# A nanobody against glycine cleavage system protein H

An aspartate on a surface loop marks this site, offering a charged hydrogen-bond acceptor beside a hydrophobic patch of strands. It belongs to the target, glycine cleavage system protein H from Bacteroidota, and the binder is a nanobody. Every structure and binding effect described here comes from calculation, not experiment.

Target: MYYTAENEWIEYNGHNAFVGICKIKLSGTNGIQNVTFCDVLSSLEQGAVIAIFHYSRSSVEVYMPVDGKIVEVNKKLLDNPSLIARSDLESTWIVKISPNAPYKREGLLQLHQYKALKKKSQGTIHG

Starting nanobody: QVQLVETGGGLVQPGGSLRLSCTASGFTFNQYFMTWYRQAPGKQRELVAVISLSGSNTNYTDSVRGRFTISRDNTKNMVYLQMNSLKPEDTAVYYCNVFSRNSWGQGTQVTVSS

Folding the sequences together gives this model.
């Protein structure tokens, strides 16, 4: 599993990958009201917004971790967006993507790199 | 350089309508969510509406849902906000924006008053 500086995680599964968010990205947020997904079949670059979680006074943007195509959105989040706060991997994935080949590693962090980055950046993890 | 220019604001009576327009440049417009924000005097800027890349997915803050409609034209690099059934509490400066950018236009003033 790899991570972004913006608190997304990516887990490769064959030709596809699942994308979700780390729980720290939801720190200081309360009462997720709904989610807006990107369009399925969109080809998006690293750093593009792929989903927005809406709160009463704020929002949290989820960013594309690598260049690729959106294959599927987790429609369970349309009915119950609070599922994103669970620890279960199935209930926490947001989109399934088909990464562009060859796979880019730029901007992806291994767990130890991610943890080291967050020690230096406390208080900026949620936007 | 990202540039965003909002137009279409004005003075309108309660129950009236306005259509805001935003011209965007300096980025690949059809690759980004577009948004409308508003800021009333003495308040923080708040999200009003959001639209996905193709326009097929939209969302709204609760106070405007059913009254406002966001749309976009990717051939003209424009985003719109149709505002119906306007209320005094909709009085604010309205801004369009693209996520992950700290570039803001001057906005357009909407005033709803008798």
């Amino acid at each position: 599993m790899y991570y972004t500086a913006e608190n997304e995680w990516i887990e490769y599964n064959g030709h596809n990958a699942f994308v979700g968010i780390c729980k720290i990205k939801l720190s200081g947020t309360n009462g997720i009201q709904n989610v807006t997904f990107c369009d399925v079949l969109s080809s998006l670059e690293q750093g593009a917004v792929i989903a927005i979680f809406h709160y009463s006074r704020s929002s949290v943007e989820v960013y594309m971790p690598v260049d690729g195509k959106i294959v599927e959105v987790n429609k369970k989040l349309l009915d119950n967006p609070s599922l994103i706060a669970r620890s279960d991997l199935e209930s926490t994935w947001i989109v399934k993507i088909s990464p562009n080949a060859p796979y880019k590693r730029e901007g992806l962090l291994q767990l130890h790199q991610y943890k080291a980055l967050k020690k230096k950046s406390q208080g900026t993890i949620h936007g | 350089q990202v540039q965003l220019v909002e137009t279409g604001g004005g003075l309108v009576q309660p129950g009236g309508s306005l259509r805001l327009s935003c011209t965007a440049s300096g980025f690949t417009f059809n690759q980004y969510f577009m948004t409308w924000y508003r800021q009333a005097p003495g308040k923080q800027r708040e999200l009003v509406a959001v639209i996905s890349l193709s326009g097929s997915n939209t969302n709204y803050t609760d106070s405007v849902r059913g009254r406002f409609t966001i749309s976009r034209d990717n051939t003209k690099n424009m985003v719109y906000l149709q505002m119906n059934s306007l209320k005094p509490e909709d009085t604010a400066v309205y801004y369009c924006n693209v996520f992950s950018r700290n570039s803001w236009g001057q906005g357009t003033q909407v005033t709803v008053s008798s």

Numbering is sequential along each chain, not by an antibody scheme. At the start, the nanobody's CDR2 hydrogen-bonds to that aspartate, D39, while F33 in CDR1 and F99 in CDR3 cover the patch. Each mutant is built from and compared with the incumbent, the best design so far.

## F33Y/F99W/S100G

What follows from enlarging both aromatics and trimming a CDR3 serine? A large predicted loss, with no reliable pose. Nanobody F33 lay against target F37, C38, V49, I50 and I52, F99 against target V49, I52 and E61, and S100 hydrogen-bonded to target Y63. Crowding is plausible, but no single edit can be blamed.

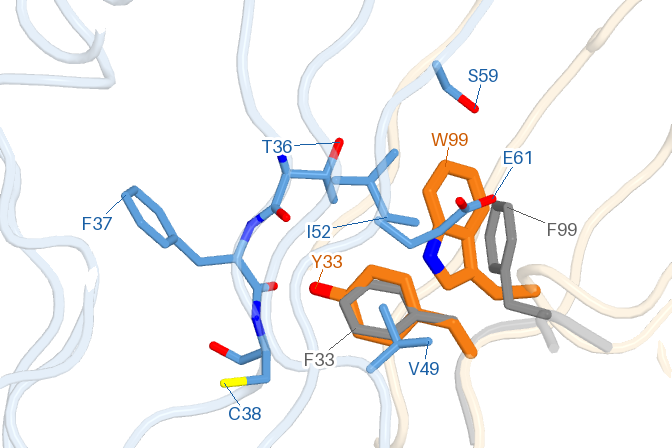
F33Y/F99W laid onto the earlier pose near target F37, V49 and I52, with old side chains gray, new ones orange and target residues blue. In every panel, a dashed line is a polar contact in that particular model; the description keeps to bonds found in a majority of the models.

## S52A/F99A/S100R

How do two alanines and an arginine fare? This mutant is far superior by the score and becomes the incumbent. Nanobody R100 forms a salt bridge with target E6, makes a backbone hydrogen bond to E61 and packs against Y63. The new alanines only graze the target, and nanobody positions 52 and 57 stop hydrogen-bonding to D39. Arginine's reach and charge plausibly suit this acidic corner, though the edits share the credit.

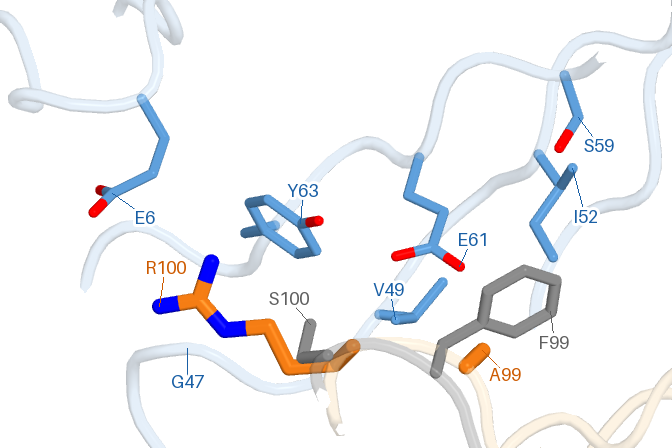
S100R/F99A beside target E6, V49, E61 and Y63.

## S56G/A99G

What about a glycine in each of CDR2 and CDR3? Predicted affinity decreases sharply, and the pose becomes uncertain. The edits remove S56's hydrogen bond to target D39 and A99's light touch near target V49. Glycine may also loosen both loops.

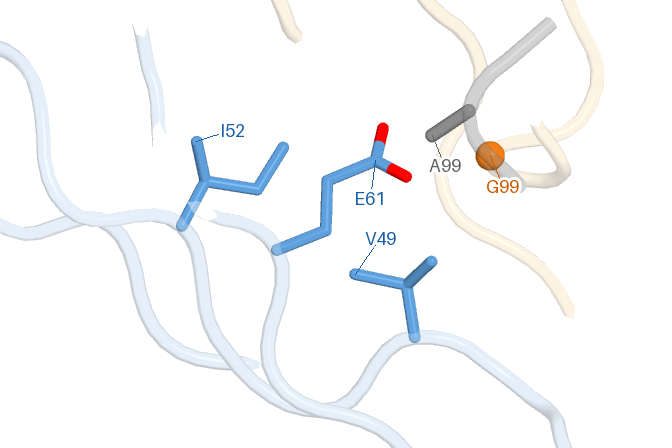
A99G near target V49, I52 and E61.

## F33W/V50S/N57F

Where do two new aromatics and a serine leave the design? It scores far below the incumbent, without a dependable pose. Tryptophan may overfill F33's place, serine gives up V50's nonpolar surface against target T36, and phenylalanine lacks the amide that lets N57 hydrogen-bond to the backbone of target F37.

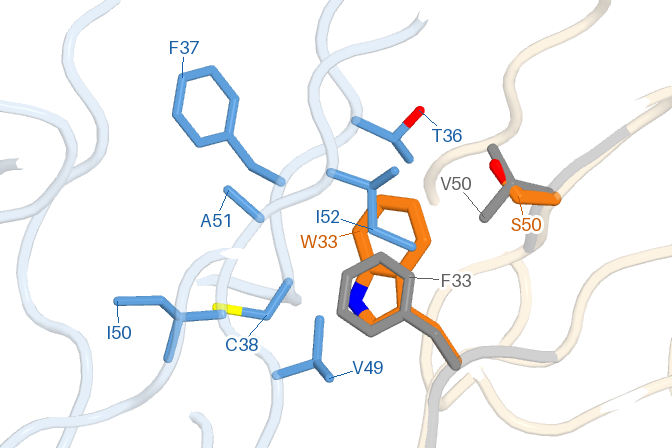
F33W/V50S laid onto the earlier pose near target T36, F37 and I52.

## A52G/T58A

What happens when two CDR2 side chains shrink? The calculation strongly disfavors the mutant and cannot place it reliably. Nanobody A52 only brushed target F37, C38 and D39, and T58 brushed target T36. Such faint contacts do not explain the result; a change in loop shape might.

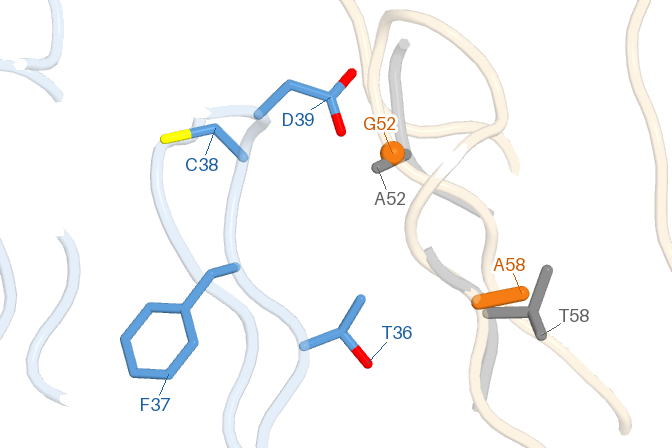
A52G/T58A beside target T36, F37 and D39.

## S54T/R100S

Suppose CDR2 takes a threonine and position 100 returns to serine: what then? The result is a large predicted loss and an uncertain pose. Serine is too short and lacks the charge to replace R100's salt bridge with target E6. Threonine keeps a hydroxyl, but its branch could disturb S54's hydrogen bonding to target D39.

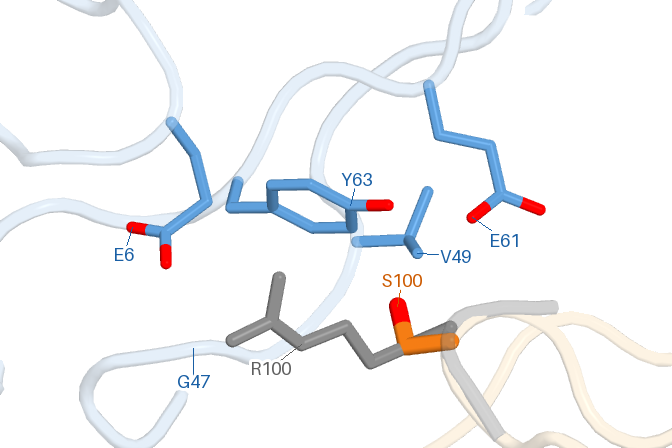
R100S near target E6, E61 and Y63.

## T58K/R101G

What does adding a charge in CDR2 and removing one in CDR3 do? Predicted affinity increases, and both edits are carried forward. Like the threonine before it, K58 only skims target T36, and position 101 has no lasting contact as either residue. The contacts leave this gain unexplained.

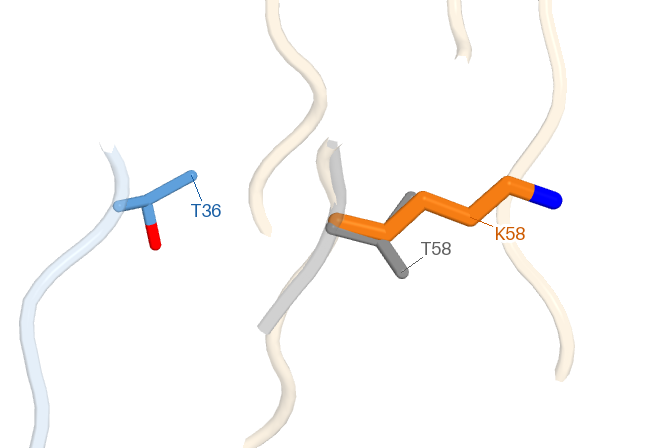
T58K beside target T36.

## F33V/S56T/N57D

How does the design respond to a valine, a threonine and an aspartate? It is far inferior by the score, with no trustworthy pose. Valine probably cannot span the patch F33 covered. Aspartate cannot donate N57's hydrogen bond to the target F37 backbone and may be repelled by target D39, which nanobody S56 by now scarcely touched.

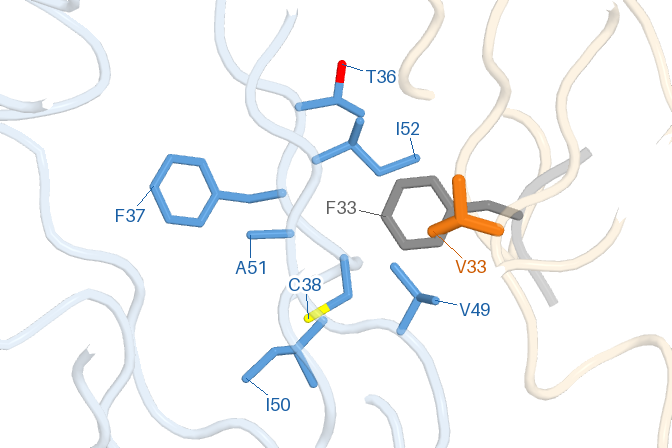
F33V near target F37, V49 and I52.

## A99R/R100W

What if the arginine moves back one place and tryptophan follows it? This mutant scores far below the incumbent and has no secure pose. Nanobody A99 packed against target V49, where arginine may fit poorly. Tryptophan forfeits the salt bridge to target E6, and perhaps the hydrogen bond R100 had gained to the target G47 backbone.

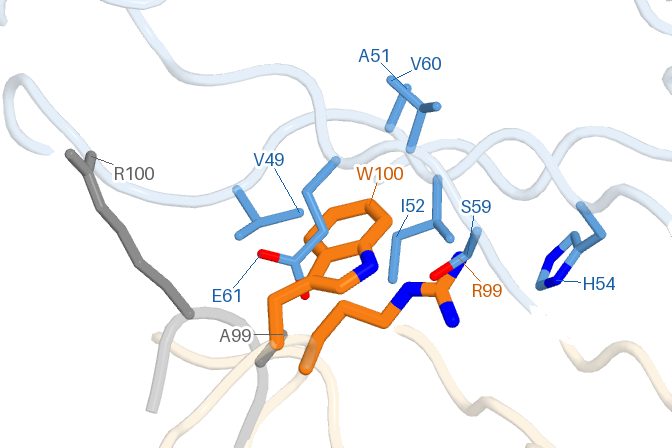
A99R/R100W laid onto the earlier pose near target V49, I52 and E61.

## L53F/S54T/R100Y

How do aromatics at 53 and 100 fare alongside threonine at 54? Predicted affinity decreases steeply, leaving the pose in doubt. Nanobody L53 and S54 both hydrogen-bonded to target D39, an arrangement the edits may disturb. Tyrosine could pack against target Y63 but offers no charge for E6.

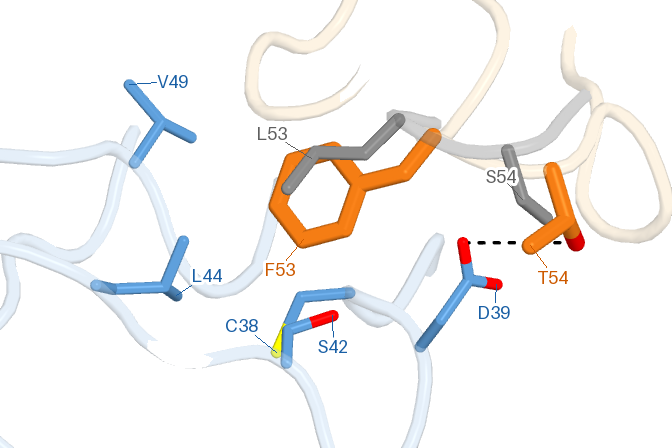
L53F/S54T beside target C38, D39 and L44.

## F33W/A52R

What comes of larger side chains at 33 and 52? The calculation heavily disfavors them and finds no convincing pose. Nanobody F33 and A52 both sat by target F37 and C38, so the replacements may compete for space, even if arginine could in principle pair with target D39.

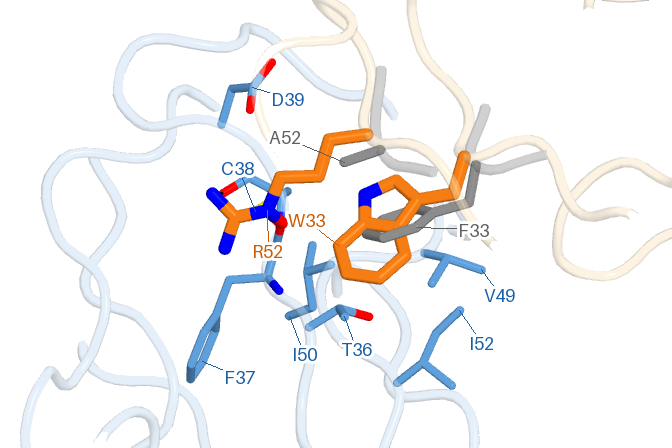
F33W/A52R beside target F37, C38 and D39.

## Q31K/L53F/R100G

What is the effect of one edit in each CDR? A large predicted loss, although a pose survives. Nanobody F53 packs against target C38, D39, S42 and L44, while K31 finds no lasting partner. G100 merely brushes target E61 and Y63, with the E6 salt bridge gone. Losing the arginine is the likeliest cause.

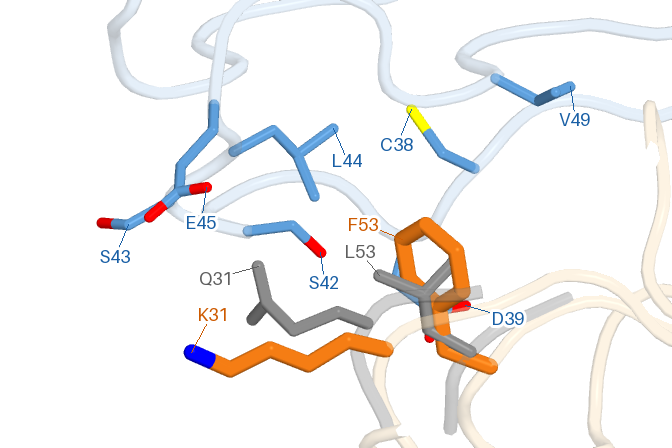
Q31K/L53F near target D39, S42, S43 and L44.

## Q31K/Y32R

How does a pair of basic residues in CDR1 compare? It scores above the incumbent and replaces it. Where Q31 only grazed target S43 and L44, K31 hydrogen-bonds to the S43 backbone. Position 32 has no stable contact before or after, and nanobody E46 stops packing against target R57. Lysine's reach may help, but its effect is not separated from that of Y32R.

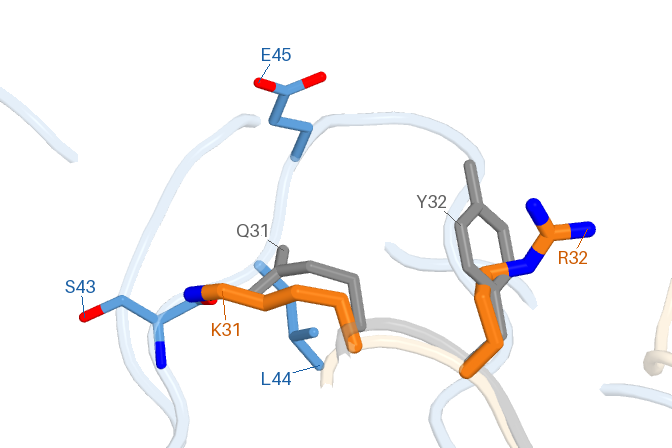
Q31K/Y32R near target S43, L44 and E45.

## K31R/F33Y/N59G

What do two conservative swaps and a glycine yield? The mutant is far inferior by the score, and its pose is unreliable. Arginine may not reproduce K31's bond to the target S43 backbone, tyrosine adds a hydroxyl over the hydrophobic patch, and glycine removes N59's packing against target N34.

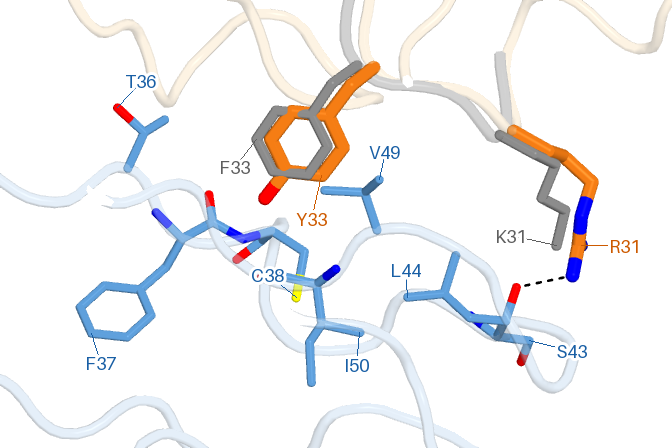
K31R/F33Y near target F37, S43 and V49.

## L53P/A99Y/R100G

What about proline in CDR2 with tyrosine and glycine in CDR3? Predicted affinity decreases greatly, and no firm pose emerges. The salt bridge to target E6 is again removed. Tyrosine may crowd target V49, and proline may bend CDR2 where L53 lightly touched target D39.

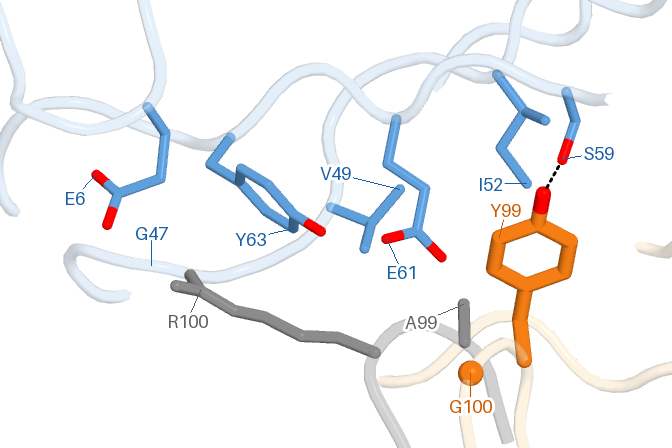
A99Y/R100G near target E6, V49 and Y63.

## F33Y/A99K

How does tyrosine at 33 fare with lysine at 99? The pair is disfavored by the calculation, though the pose holds. Nanobody Y33 hydrogen-bonds to the target backbone at T36, F37, C38 and I50, and K99 forms a salt bridge with target E61. However, R100 loses its backbone bond to target E61, V50 stops packing on target H54, and N59 trades packing on target N34 for a bond to T36. The new polar contacts may not repay that rearrangement and the cost of shedding water.

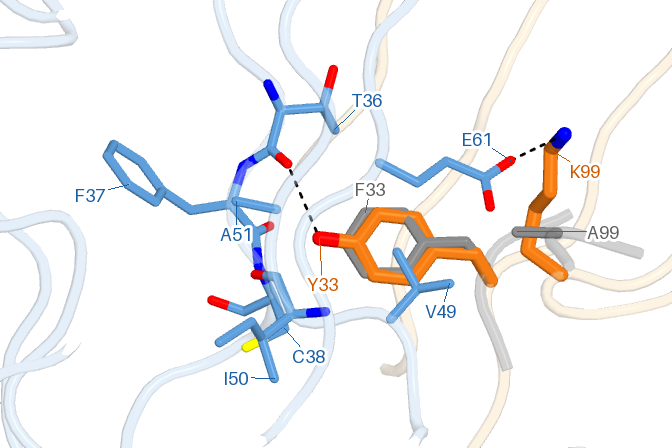
F33Y/A99K beside target F37, I50 and E61.

## N30S/L53F

What does phenylalanine at 53 do alongside serine at 30? The mutant scores about level with the incumbent, which stays. Position 30 makes no lasting contact either way. Nanobody F53 packs against target C38, D39, S42 and L44, which leucine only skimmed, yet no predicted gain follows. This tolerance supports the inference that R100G drove the loss in Q31K/L53F/R100G.

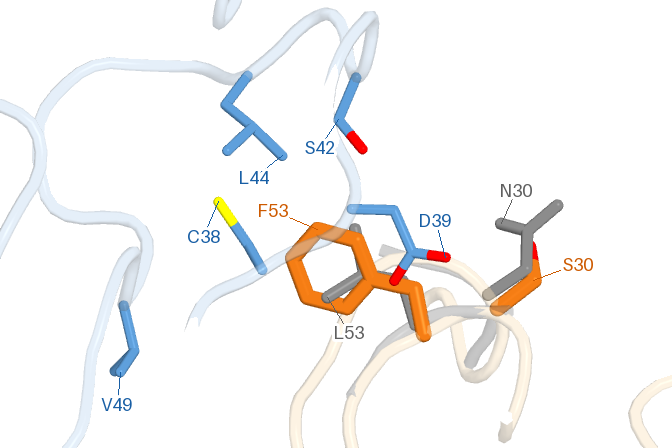
N30S/L53F near target C38, D39, S42 and L44.

## What this target wants

The best design carries Q31K/Y32R/S52A/T58K/F99A/S100R/R101G. It scores far above the start and has a confidently predicted interface.

Final nanobody: QVQLVETGGGLVQPGGSLRLSCTASGFTFNKRFMTWYRQAPGKQRELVAVIALSGSNKNYTDSVRGRFTISRDNTKNMVYLQMNSLKPEDTAVYYCNVARGNSWGQGTQVTVSS

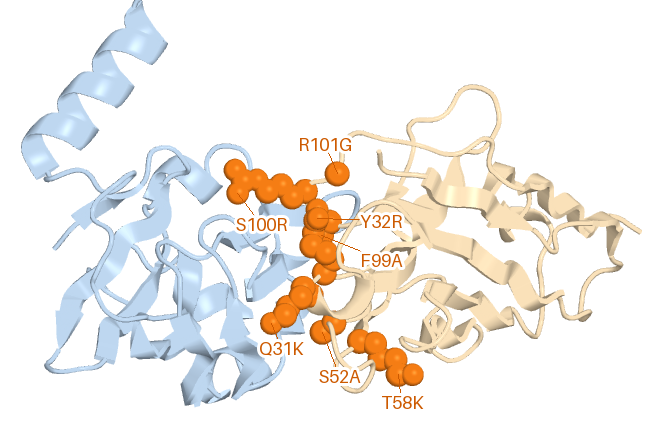
The final complex, with the target pale blue, the nanobody pale orange and side chains that differ from the start as orange spheres.

The predictions favor phenylalanine at nanobody position 33, over the patch around target F37, V49 and I52, and arginine at 100, reaching target E6 and Y63. Every mutant replacing either scores lower, though always with other edits present.

In CDR2 they favor neutral hydrogen-bond donors: S54 for target D39 and N57 for the target F37 backbone. Around this core, nanobody L47 and V50 pack against target H54, N59 against target N34, and K31 reaches the target S43 backbone. Alanine suits positions 52 and 99 in the best design, while 53 appears to accept leucine or phenylalanine.

The predictions argue against losing the charge at 100, changing the ring at 33, and placing glycine at 52, 56, 59 or 99, although these edits were tested only in combination. Extra contacts alone do not ensure a predicted gain.